Mutations in an antibody Fv against a Cytophagales nucleotidyl transferase domain protein

The target, a polymerase nucleotidyl transferase domain-containing protein from Cytophagales: MEATINPAIEPIVREFKTALQAMYGDRLREVILYGSYARGDYDDESDIDLMVVLSDEKVNTIGEVWKMGDLTTGLLFDYGKVISVLPVAASRFTTSYMPVYQNARREGIML

The starting antibody Fv: VH: QVQLVQSGAEVKKPGSSVKVSCKASGGNFRFSAFNWVRQAPGQGLEWMGGIFPYNGDPNYAQKFQGRVTITADKSTSTAYMELSSLRSEDTAVYYCARIEPSGSDSYSYSEVWGQGTTVTVSS VL: QSVLTQPPSASGTPGQRVTISCSGSSSKIGSSSINWYQQLPGTAPKLLIYDNNKRASGVPDRFSGSKSGTSASLAISGLQSEDEADYYCAASLGTLYSRVFGGGIKLTVL

Computed backbone of the complex, before any changes:
Amino acid sequence: MEATINPAIEPIVREFKTALQAMYGDRLREVILYGSYARGDYDDESDIDLMVVLSDEKVNTIGEVWKMGDLTTGLLFDYGKVISVLPVAASRFTTSYMPVYQNARREGIML
Amino acid sequence: QVQLVQSGAEVKKPGSSVKVSCKASGGNFRFSAFNWVRQAPGQGLEWMGGIFPYNGDPNYAQKFQGRVTITADKSTSTAYMELSSLRSEDTAVYYCARIEPSGSDSYSYSEVWGQGTTVTVSS
Amino acid sequence: QSVLTQPPSASGTPGQRVTISCSGSSSKIGSSSINWYQQLPGTAPKLLIYDNNKRASGVPDRFSGSKSGTSASLAISGLQSEDEADYYCAASLGTLYSRVFGGGIKLTVL
Repeated sequence: MEATINPAIEPIVREFKTALQAMYGDRLREVILYGSYARGDYDDESDIDLMVVLSDEKVNTIGEVWKMGDLTTGLLFDYGKVISVLPVAASRFTTSYMPVYQNARREGIML
Repeated sequence: QVQLVQSGAEVKKPGSSVKVSCKASGGNFRFSAFNWVRQAPGQGLEWMGGIFPYNGDPNYAQKFQGRVTITADKSTSTAYMELSSLRSEDTAVYYCARIEPSGSDSYSYSEVWGQGTTVTVSS
Repeated sequence: QSVLTQPPSASGTPGQRVTISCSGSSSKIGSSSINWYQQLPGTAPKLLIYDNNKRASGVPDRFSGSKSGTSASLAISGLQSEDEADYYCAASLGTLYSRVFGGGIKLTVL
């Protein structure tokens, strides 16, 4: 990984990934920073957009977001930054034409 | 340097309980994963349960459900395993193992084991 | 109910290559990450291989892991007398704090 992550959010995304490695184990394929922090056009009000790519054949997006809720709330408390999470099956991430997935593949920073 | 130090050996009577501690140093305790594994004399490794201290919810092997309680104290960086209603077949060495995932690498992790705690259950 | 099966023993001679196997149900091994552990007599287990084929820090490259179908293997090349130990495979159960162990295999170096 050669991409540069904004130093102001780097500890936040590192802690997020560390926690997900424990919570998901071998189901966790990739954590991808996308959106304004990946493009570099963020401001002080920007969310940290993180895509969570899972090996599961199907992903219950609402259920996985709920499972991550204590973590994202704790990081908001610790660092004052909102994390917007998007869980997705690996197969859908690689094949979908939806703009969010195309943009993450093109512009995202693999964590 | 990541280390785990377990509490000392115990001799227990049947029907009693034992609580084994696992003191962690170094690394990032709340984001580590902890597993409890026992090994009866001459036997293989048997997973009992584990915990992720950040969220505090343990997982238990079905065999031990109802008898085992696994907890973590973030303020002292200590994981605990308590086994109740002890029987002679619970005589074993009890290990804690700590997995420290990397948040900055290609999903690598390190794993360190405690020295083991011998629990002997006899009348 | 997944059970990981290992043969009870294996042997090899110094300098040779030995392969230790681990098998389980077709659906469980195929979808699970497999770890390998070494246990020297009187000591705690030590992680050798995680995530099927990744070596733990400090483990020599003569140890390698692989997984195919319902079977996983640990290969030890350049066998040394100090490799005489018990070896366990373990499958991850969806988190880093859930797993199941195989029965273990005693490796004798002749």

The site centred on a helix spanning target R14 to Y24, the following G25–L28 loop, and nearby helical residues D70, L71 and D78. Below, binder residues carry HC or LC for the heavy or light chain, and unprefixed residues belong to the target. Numbering is sequential along each chain and follows no antibody scheme. All structures were predicted, and all binding outcomes were computed from them rather than measured.

In the starting model, HC F31, HC F52 and HC P101 lay along the helix, with LC T95 and LC L96 at its end. HC R30 formed salt bridges with E15 and D78, HC Y54 rested against L71, and LC S33 met D26. This design was the first running best.

1. The mutant with HC P101→T, LC G94→Y and LC L96→S was predicted to bind far worse than the running best. HC P101 had rested on target T18 and Q21, while LC L96 had covered Q21, A22 and G25, and LC G94 had skimmed the loop. The mutant could not be placed reliably on the target, and the loss could not be assigned to any one mutation.

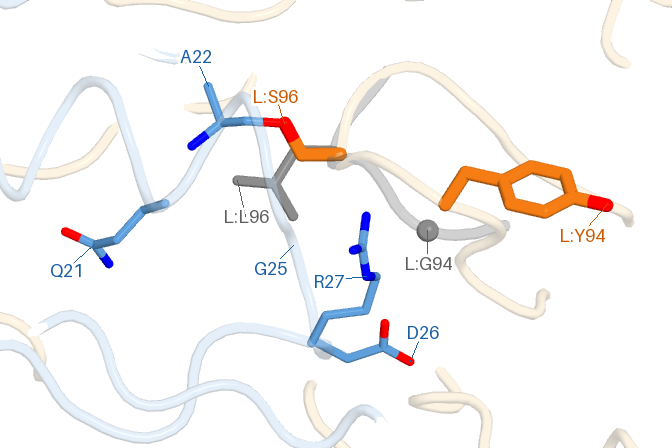
LC L96→S and LC G94→Y are overlaid on the earlier pose near Q21, A22 and G25–R27, with old side chains gray, new ones orange and target residues blue. The close-ups each come from a single predicted structure, whose polar contacts are dashed; a bond that most other predictions lack is treated as absent in the text.

2. Given HC S108→N and LC L96→M, the binder was expected to bind far worse. The HC S108 backbone had hydrogen-bonded to target Q21, which LC L96 also touched. Methionine is hydrophobic but lacks leucine's branched shape, which may have mattered here. With no dependable model of the complex, either mutation could have been responsible.

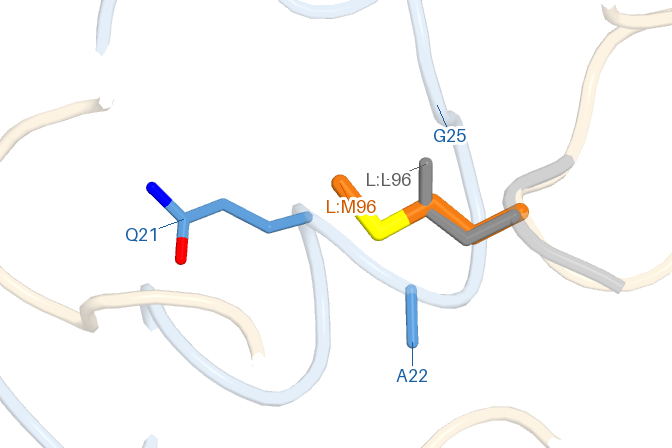
LC L96→M is shown with target Q21, A22 and G25.

3. HC P101→M alone made the Fv a far looser binder in the prediction. Proline had sat against target T18 and Q21, and no convincing arrangement emerged for the mutant. Its ring supplies a compact nonpolar surface and restricts the backbone, so replacing it may have cost CDR-H3 both fit and shape.

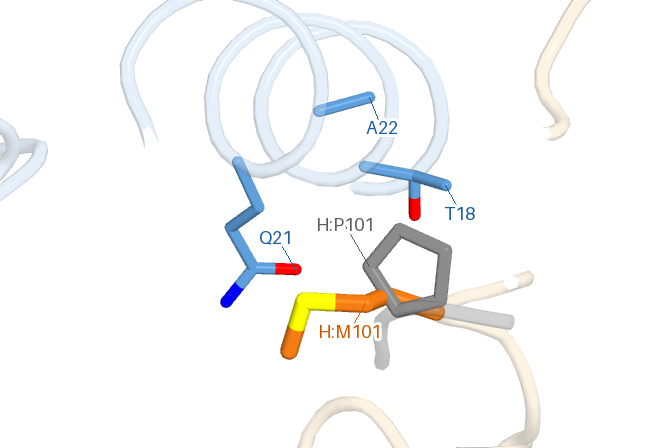
HC P101→M is shown with target T18, Q21 and A22.

4. With HC Y54→P, HC G103→E and LC G94→E, predicted binding went down. The Fv adopted a different pose: HC 54 left target L71 for V65 and a backbone hydrogen bond with V85, and LC E94 formed a salt bridge with R92. HC E103 found no stable partner, whereas the glycine had grazed the helix. The new contacts apparently did not compensate for the old arrangement.

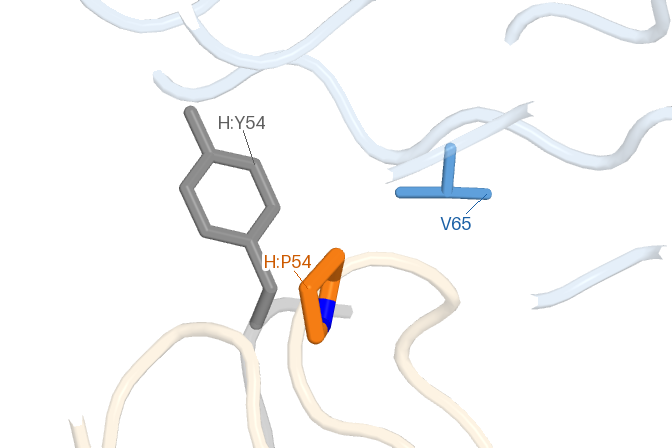
HC Y54→P is shown near target V65, with the old binder overlaid on the new pose.

5. The computed outcome of HC P101→Y with LC T95→H was a large loss of binding. The original residues had touched target T18 and Q21, and M23, respectively, but the mutant's placement was uncertain. Losing the proline was a plausible cause, given mutant 3, although the histidine may have contributed.

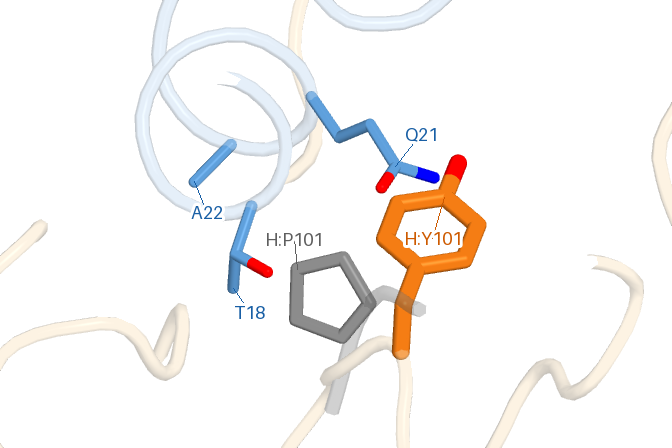
HC P101→Y is overlaid on the earlier pose beside target T18, Q21 and A22.

6. The mutant with HC F31→Y and LC T95→N outperformed the running best in predicted binding. HC Y31 kept the aromatic contacts with target E15, T18 and A19 and added a hydrogen bond to E15, whose carboxylate suits a hydroxyl donor. LC N95 touched M23 as threonine had. The new bond was an attractive explanation, but neither mutation was tested alone. Both were carried forward.

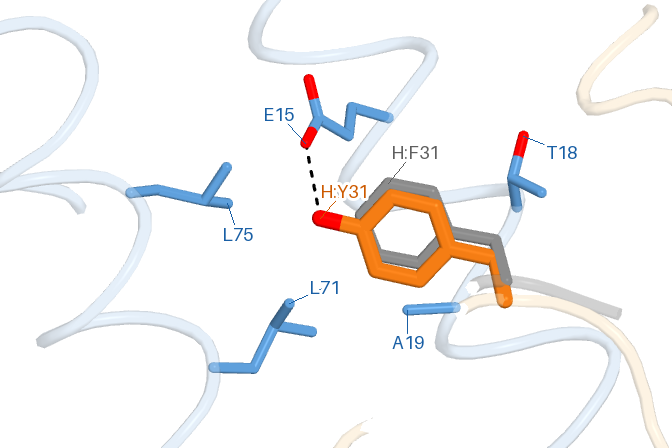
HC F31→Y is shown with target E15, T18, A19, L71 and L75.

7. Given HC Y31→V and HC Y54→L, the binder was expected to bind far worse than the new running best. The tyrosines had engaged the helix around target E15 and the side chain of L71, respectively. Their replacements offer neither a broad ring nor a hydroxyl, which may explain why no reliable complex was obtained.

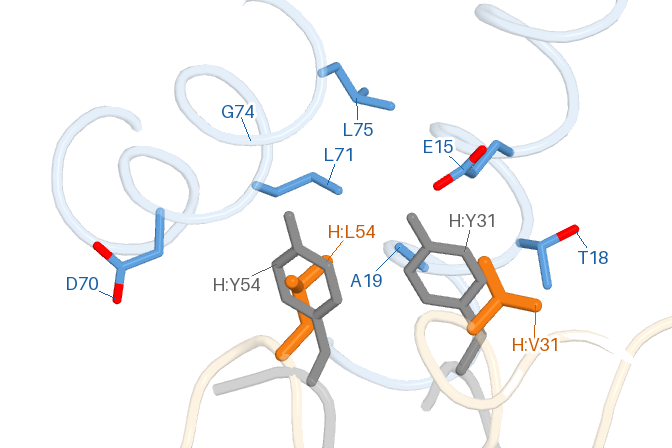
HC Y31→V and HC Y54→L are shown with target residues including E15, T18, A19 and L71.

8. HC S104→Q with LC S92→M made the Fv a far looser binder in the model. The HC S104 backbone had hydrogen-bonded to target K17, and LC S92 had only brushed D26. The pose changed, and neither new residue held a contact. Longer side chains may have disturbed the binding loops, although the contacts did not establish this.

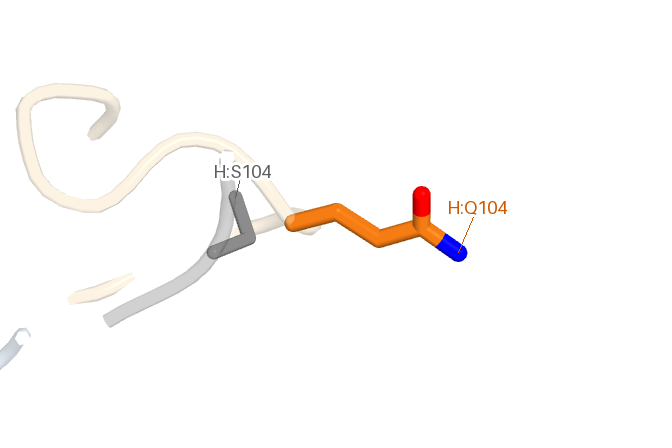
HC S104→Q is shown with the old binder overlaid on the new pose and no target residue close enough to draw.

9. With HC G103→D, HC D105→S and LC N95→S, computed binding fell sharply. The HC G103 backbone had hydrogen-bonded to target R14 and Q21, HC D105 had lain at the edge of K17, and LC N95 had touched M23. None of the replacements kept a stable contact. Glycine allows backbone angles that other residues resist, so its loss was one possible cause.

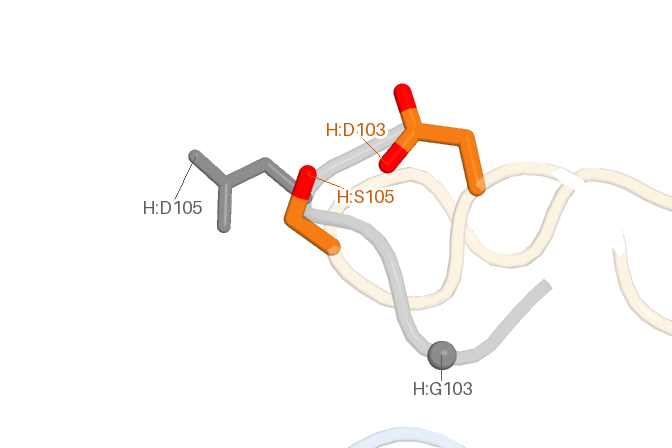
HC G103→D and HC D105→S are shown with the old binder overlaid on the new pose and no target residue in drawing range.

10. The predicted outcome of HC Y54→F was essentially no change in binding. Phenylalanine stayed against target L71 and also reached D70. Elsewhere, HC Y31 exchanged contact with T18 for L71, and HC Y107 lost contact with K17. The hydroxyl at HC 54 seemed dispensable, but the running best kept its tyrosine.

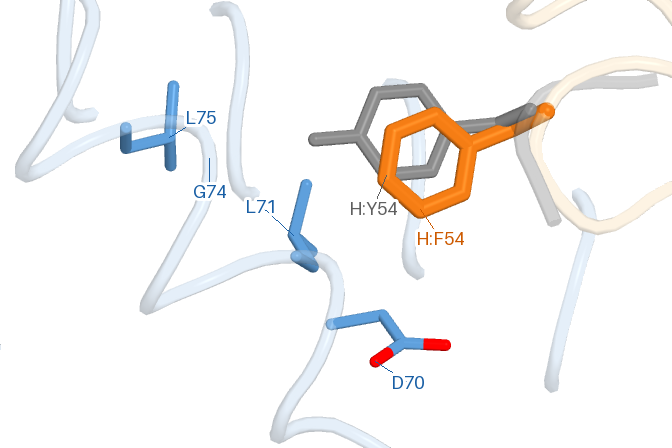
HC Y54→F is shown with target D70, L71, G74 and L75.

11. The HC P58→A mutant surpassed the running best in modelled binding. Neither proline nor alanine made a lasting contact with the target, so direct contacts did not explain the gain. Freeing the backbone may have let CDR-H2 settle more favorably. The mutation was carried forward.

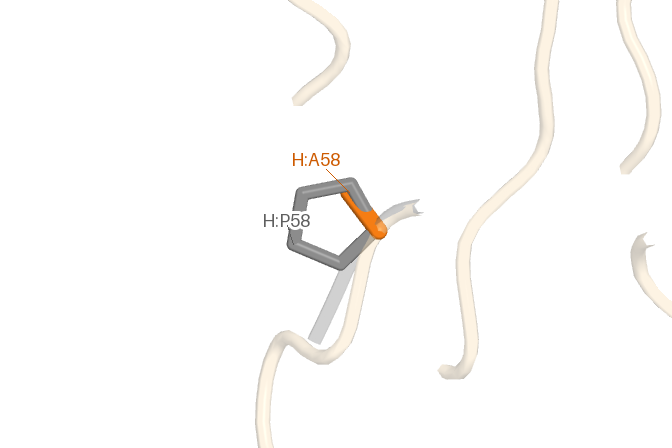
HC P58→A is shown with no target residue near enough to draw.

12. Given HC Y54→F on this new background, the binder was expected to bind about as well as before. Tyrosine here had hydrogen-bonded to the backbone of target D70. Phenylalanine gave up that bond but stayed against D70 and L71, while HC Y31 lost contact with T18 and HC Y107 lost its bond to the V31 backbone. Again, the ring appeared to matter more than its hydroxyl. The mutation was not kept.

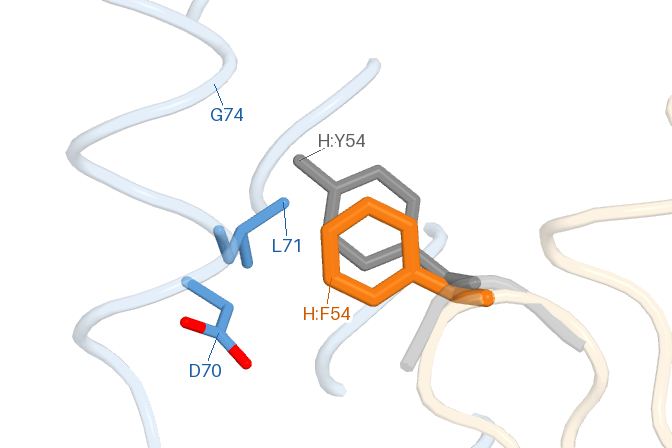
HC Y54→F is shown with target D70, L71 and G74.

13. HC A33→P, HC P101→V and HC S102→V together made a far looser predicted binder. HC P101 had spanned target T18, Q21 and A22, whereas valine reached only Q21. HC P33 settled against A22, but HC V102 made no stable contact. The HC G103 bond to Q21 also disappeared, as did the contacts of HC Y54 with D70 and HC Y107 with L28, suggesting a disturbance beyond the mutated positions.

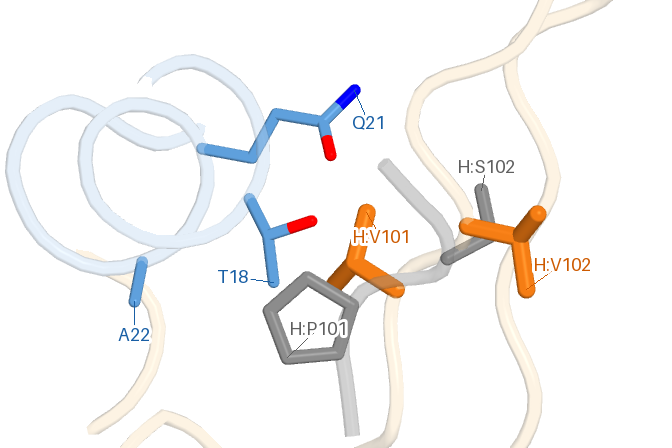
HC P101→V and HC S102→V are shown with target T18, Q21 and A22.

14. With LC G94→W, predicted binding dropped steeply. Glycine had lain lightly against target M23, Y24, G25 and R27, while tryptophan met K58 in a different pose. There was probably too little room for an indole ring where the helix turned into the loop. A residue with only faint contacts can still matter by being small.

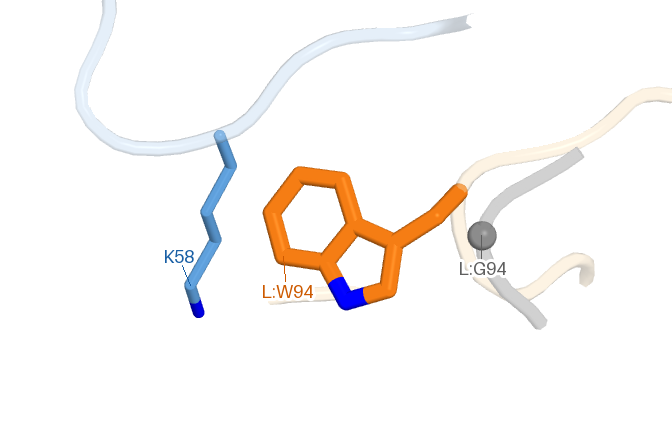
LC G94→W is shown near target K58, with the old binder overlaid on the new pose.

15. The computed outcome of HC P101→I was a large loss of binding. Isoleucine retained contact with target Q21 but not T18 or A22. Backbone hydrogen bonds also vanished, from HC G103 to R14 and Q21 and from HC S104 to K17. This single mutation suggested that proline positioned the neighboring CDR-H3 backbone, a role that hydrophobicity alone could not fill.

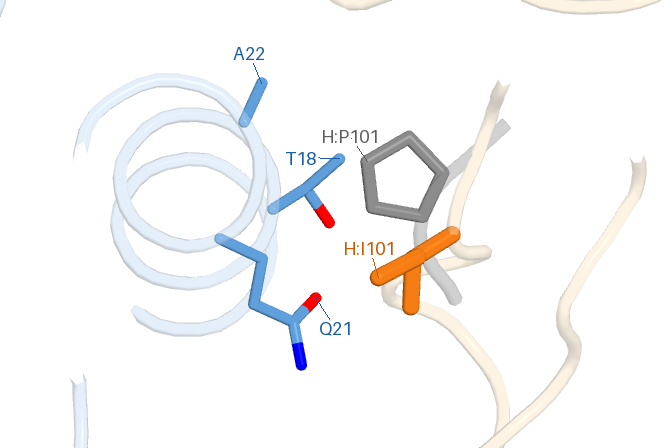
HC P101→I is shown with target T18, Q21 and A22.

16. The mutant with HC Y54→H, HC Y107→H and LC S32→R was predicted to bind better than the running best. LC S32 had scarcely reached target D26, whereas the longer, positively charged arginine formed a salt bridge with it. HC H54 kept L71 but lost D70. HC H107 only grazed Q21, L28 and R29, giving up tyrosine's firmer contacts with K17 and L28 and its bond to the V31 backbone. The salt bridge may have outweighed these losses, though no mutant isolated it. All three mutations were carried forward.

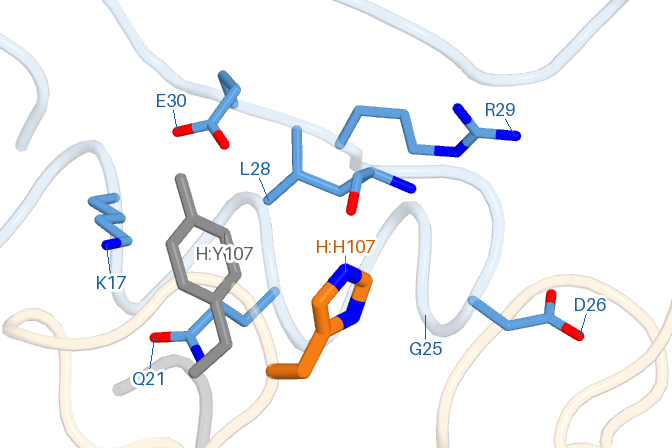
HC Y107→H is shown with target residues including K17, Q21, L28 and R29.

17. Given HC P101→G and HC S102→F, the binder was expected to bind far worse. Proline had covered target T18, Q21 and A22, with the serine just reaching T18 and Q21. No trustworthy pose emerged. Glycine removed the ring and its restraint, consistent with the earlier losses at HC 101, although the bulky phenylalanine may also have interfered.

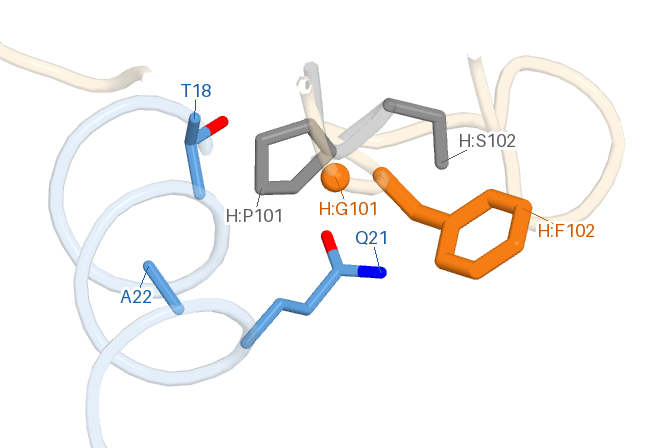
HC P101→G and HC S102→F are overlaid on the earlier pose beside target T18, Q21 and A22.

The best design overall was mutant 16: VH: QVQLVQSGAEVKKPGSSVKVSCKASGGNFRYSAFNWVRQAPGQGLEWMGGIFPHNGDANYAQKFQGRVTITADKSTSTAYMELSSLRSEDTAVYYCARIEPSGSDSHSYSEVWGQGTTVTVSS VL: QSVLTQPPSASGTPGQRVTISCSGSSSKIGSRSINWYQQLPGTAPKLLIYDNNKRASGVPDRFSGSKSGTSASLAISGLQSEDEADYYCAASLGNLYSRVFGGGIKLTVL

It differed from the start by HC F31→Y, HC Y54→H, HC P58→A, HC Y107→H, LC S32→R and LC T95→N. Its interface was modelled with confidence, and its predicted binding was far better than that of the starting design.

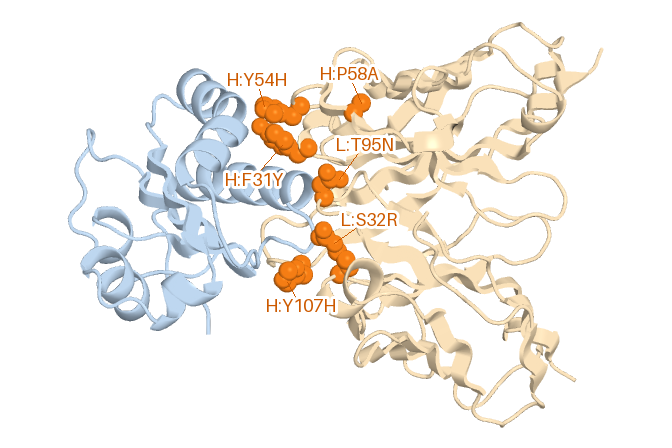
The final complex is shown with the target pale blue, the binder pale orange and the side chains that differ from the start as orange spheres.

Overall, the predictions favored a binder that fitted closely along the target helix. Proline at HC 101 lay against T18, Q21 and A22, and every mutant that replaced it fared far worse. The backbones of HC G103 and HC S108 supplied hydrogen bonds to Q21, with the glycine also reaching R14. Around them, the favored design used an aromatic hydrogen-bond donor at HC 31 for E15, nonpolar HC F52 and LC L96 around A22, and a ring at HC 54 against L71, where tyrosine, phenylalanine and histidine were all accommodated. At the loop, it paired D26 with positive LC R32 and the LC S33 backbone, while away from the contacts alanine was preferred to proline at HC 58.

The predictions argued most directly against replacing HC P101 or putting a bulky residue at LC 94. With less certainty, because the mutations came in groups, they also disfavored acidic residues at HC 103, larger side chains at HC 102, HC 104 and LC 92, aliphatic residues at HC 31 and HC 54, and the loss of leucine at LC 96.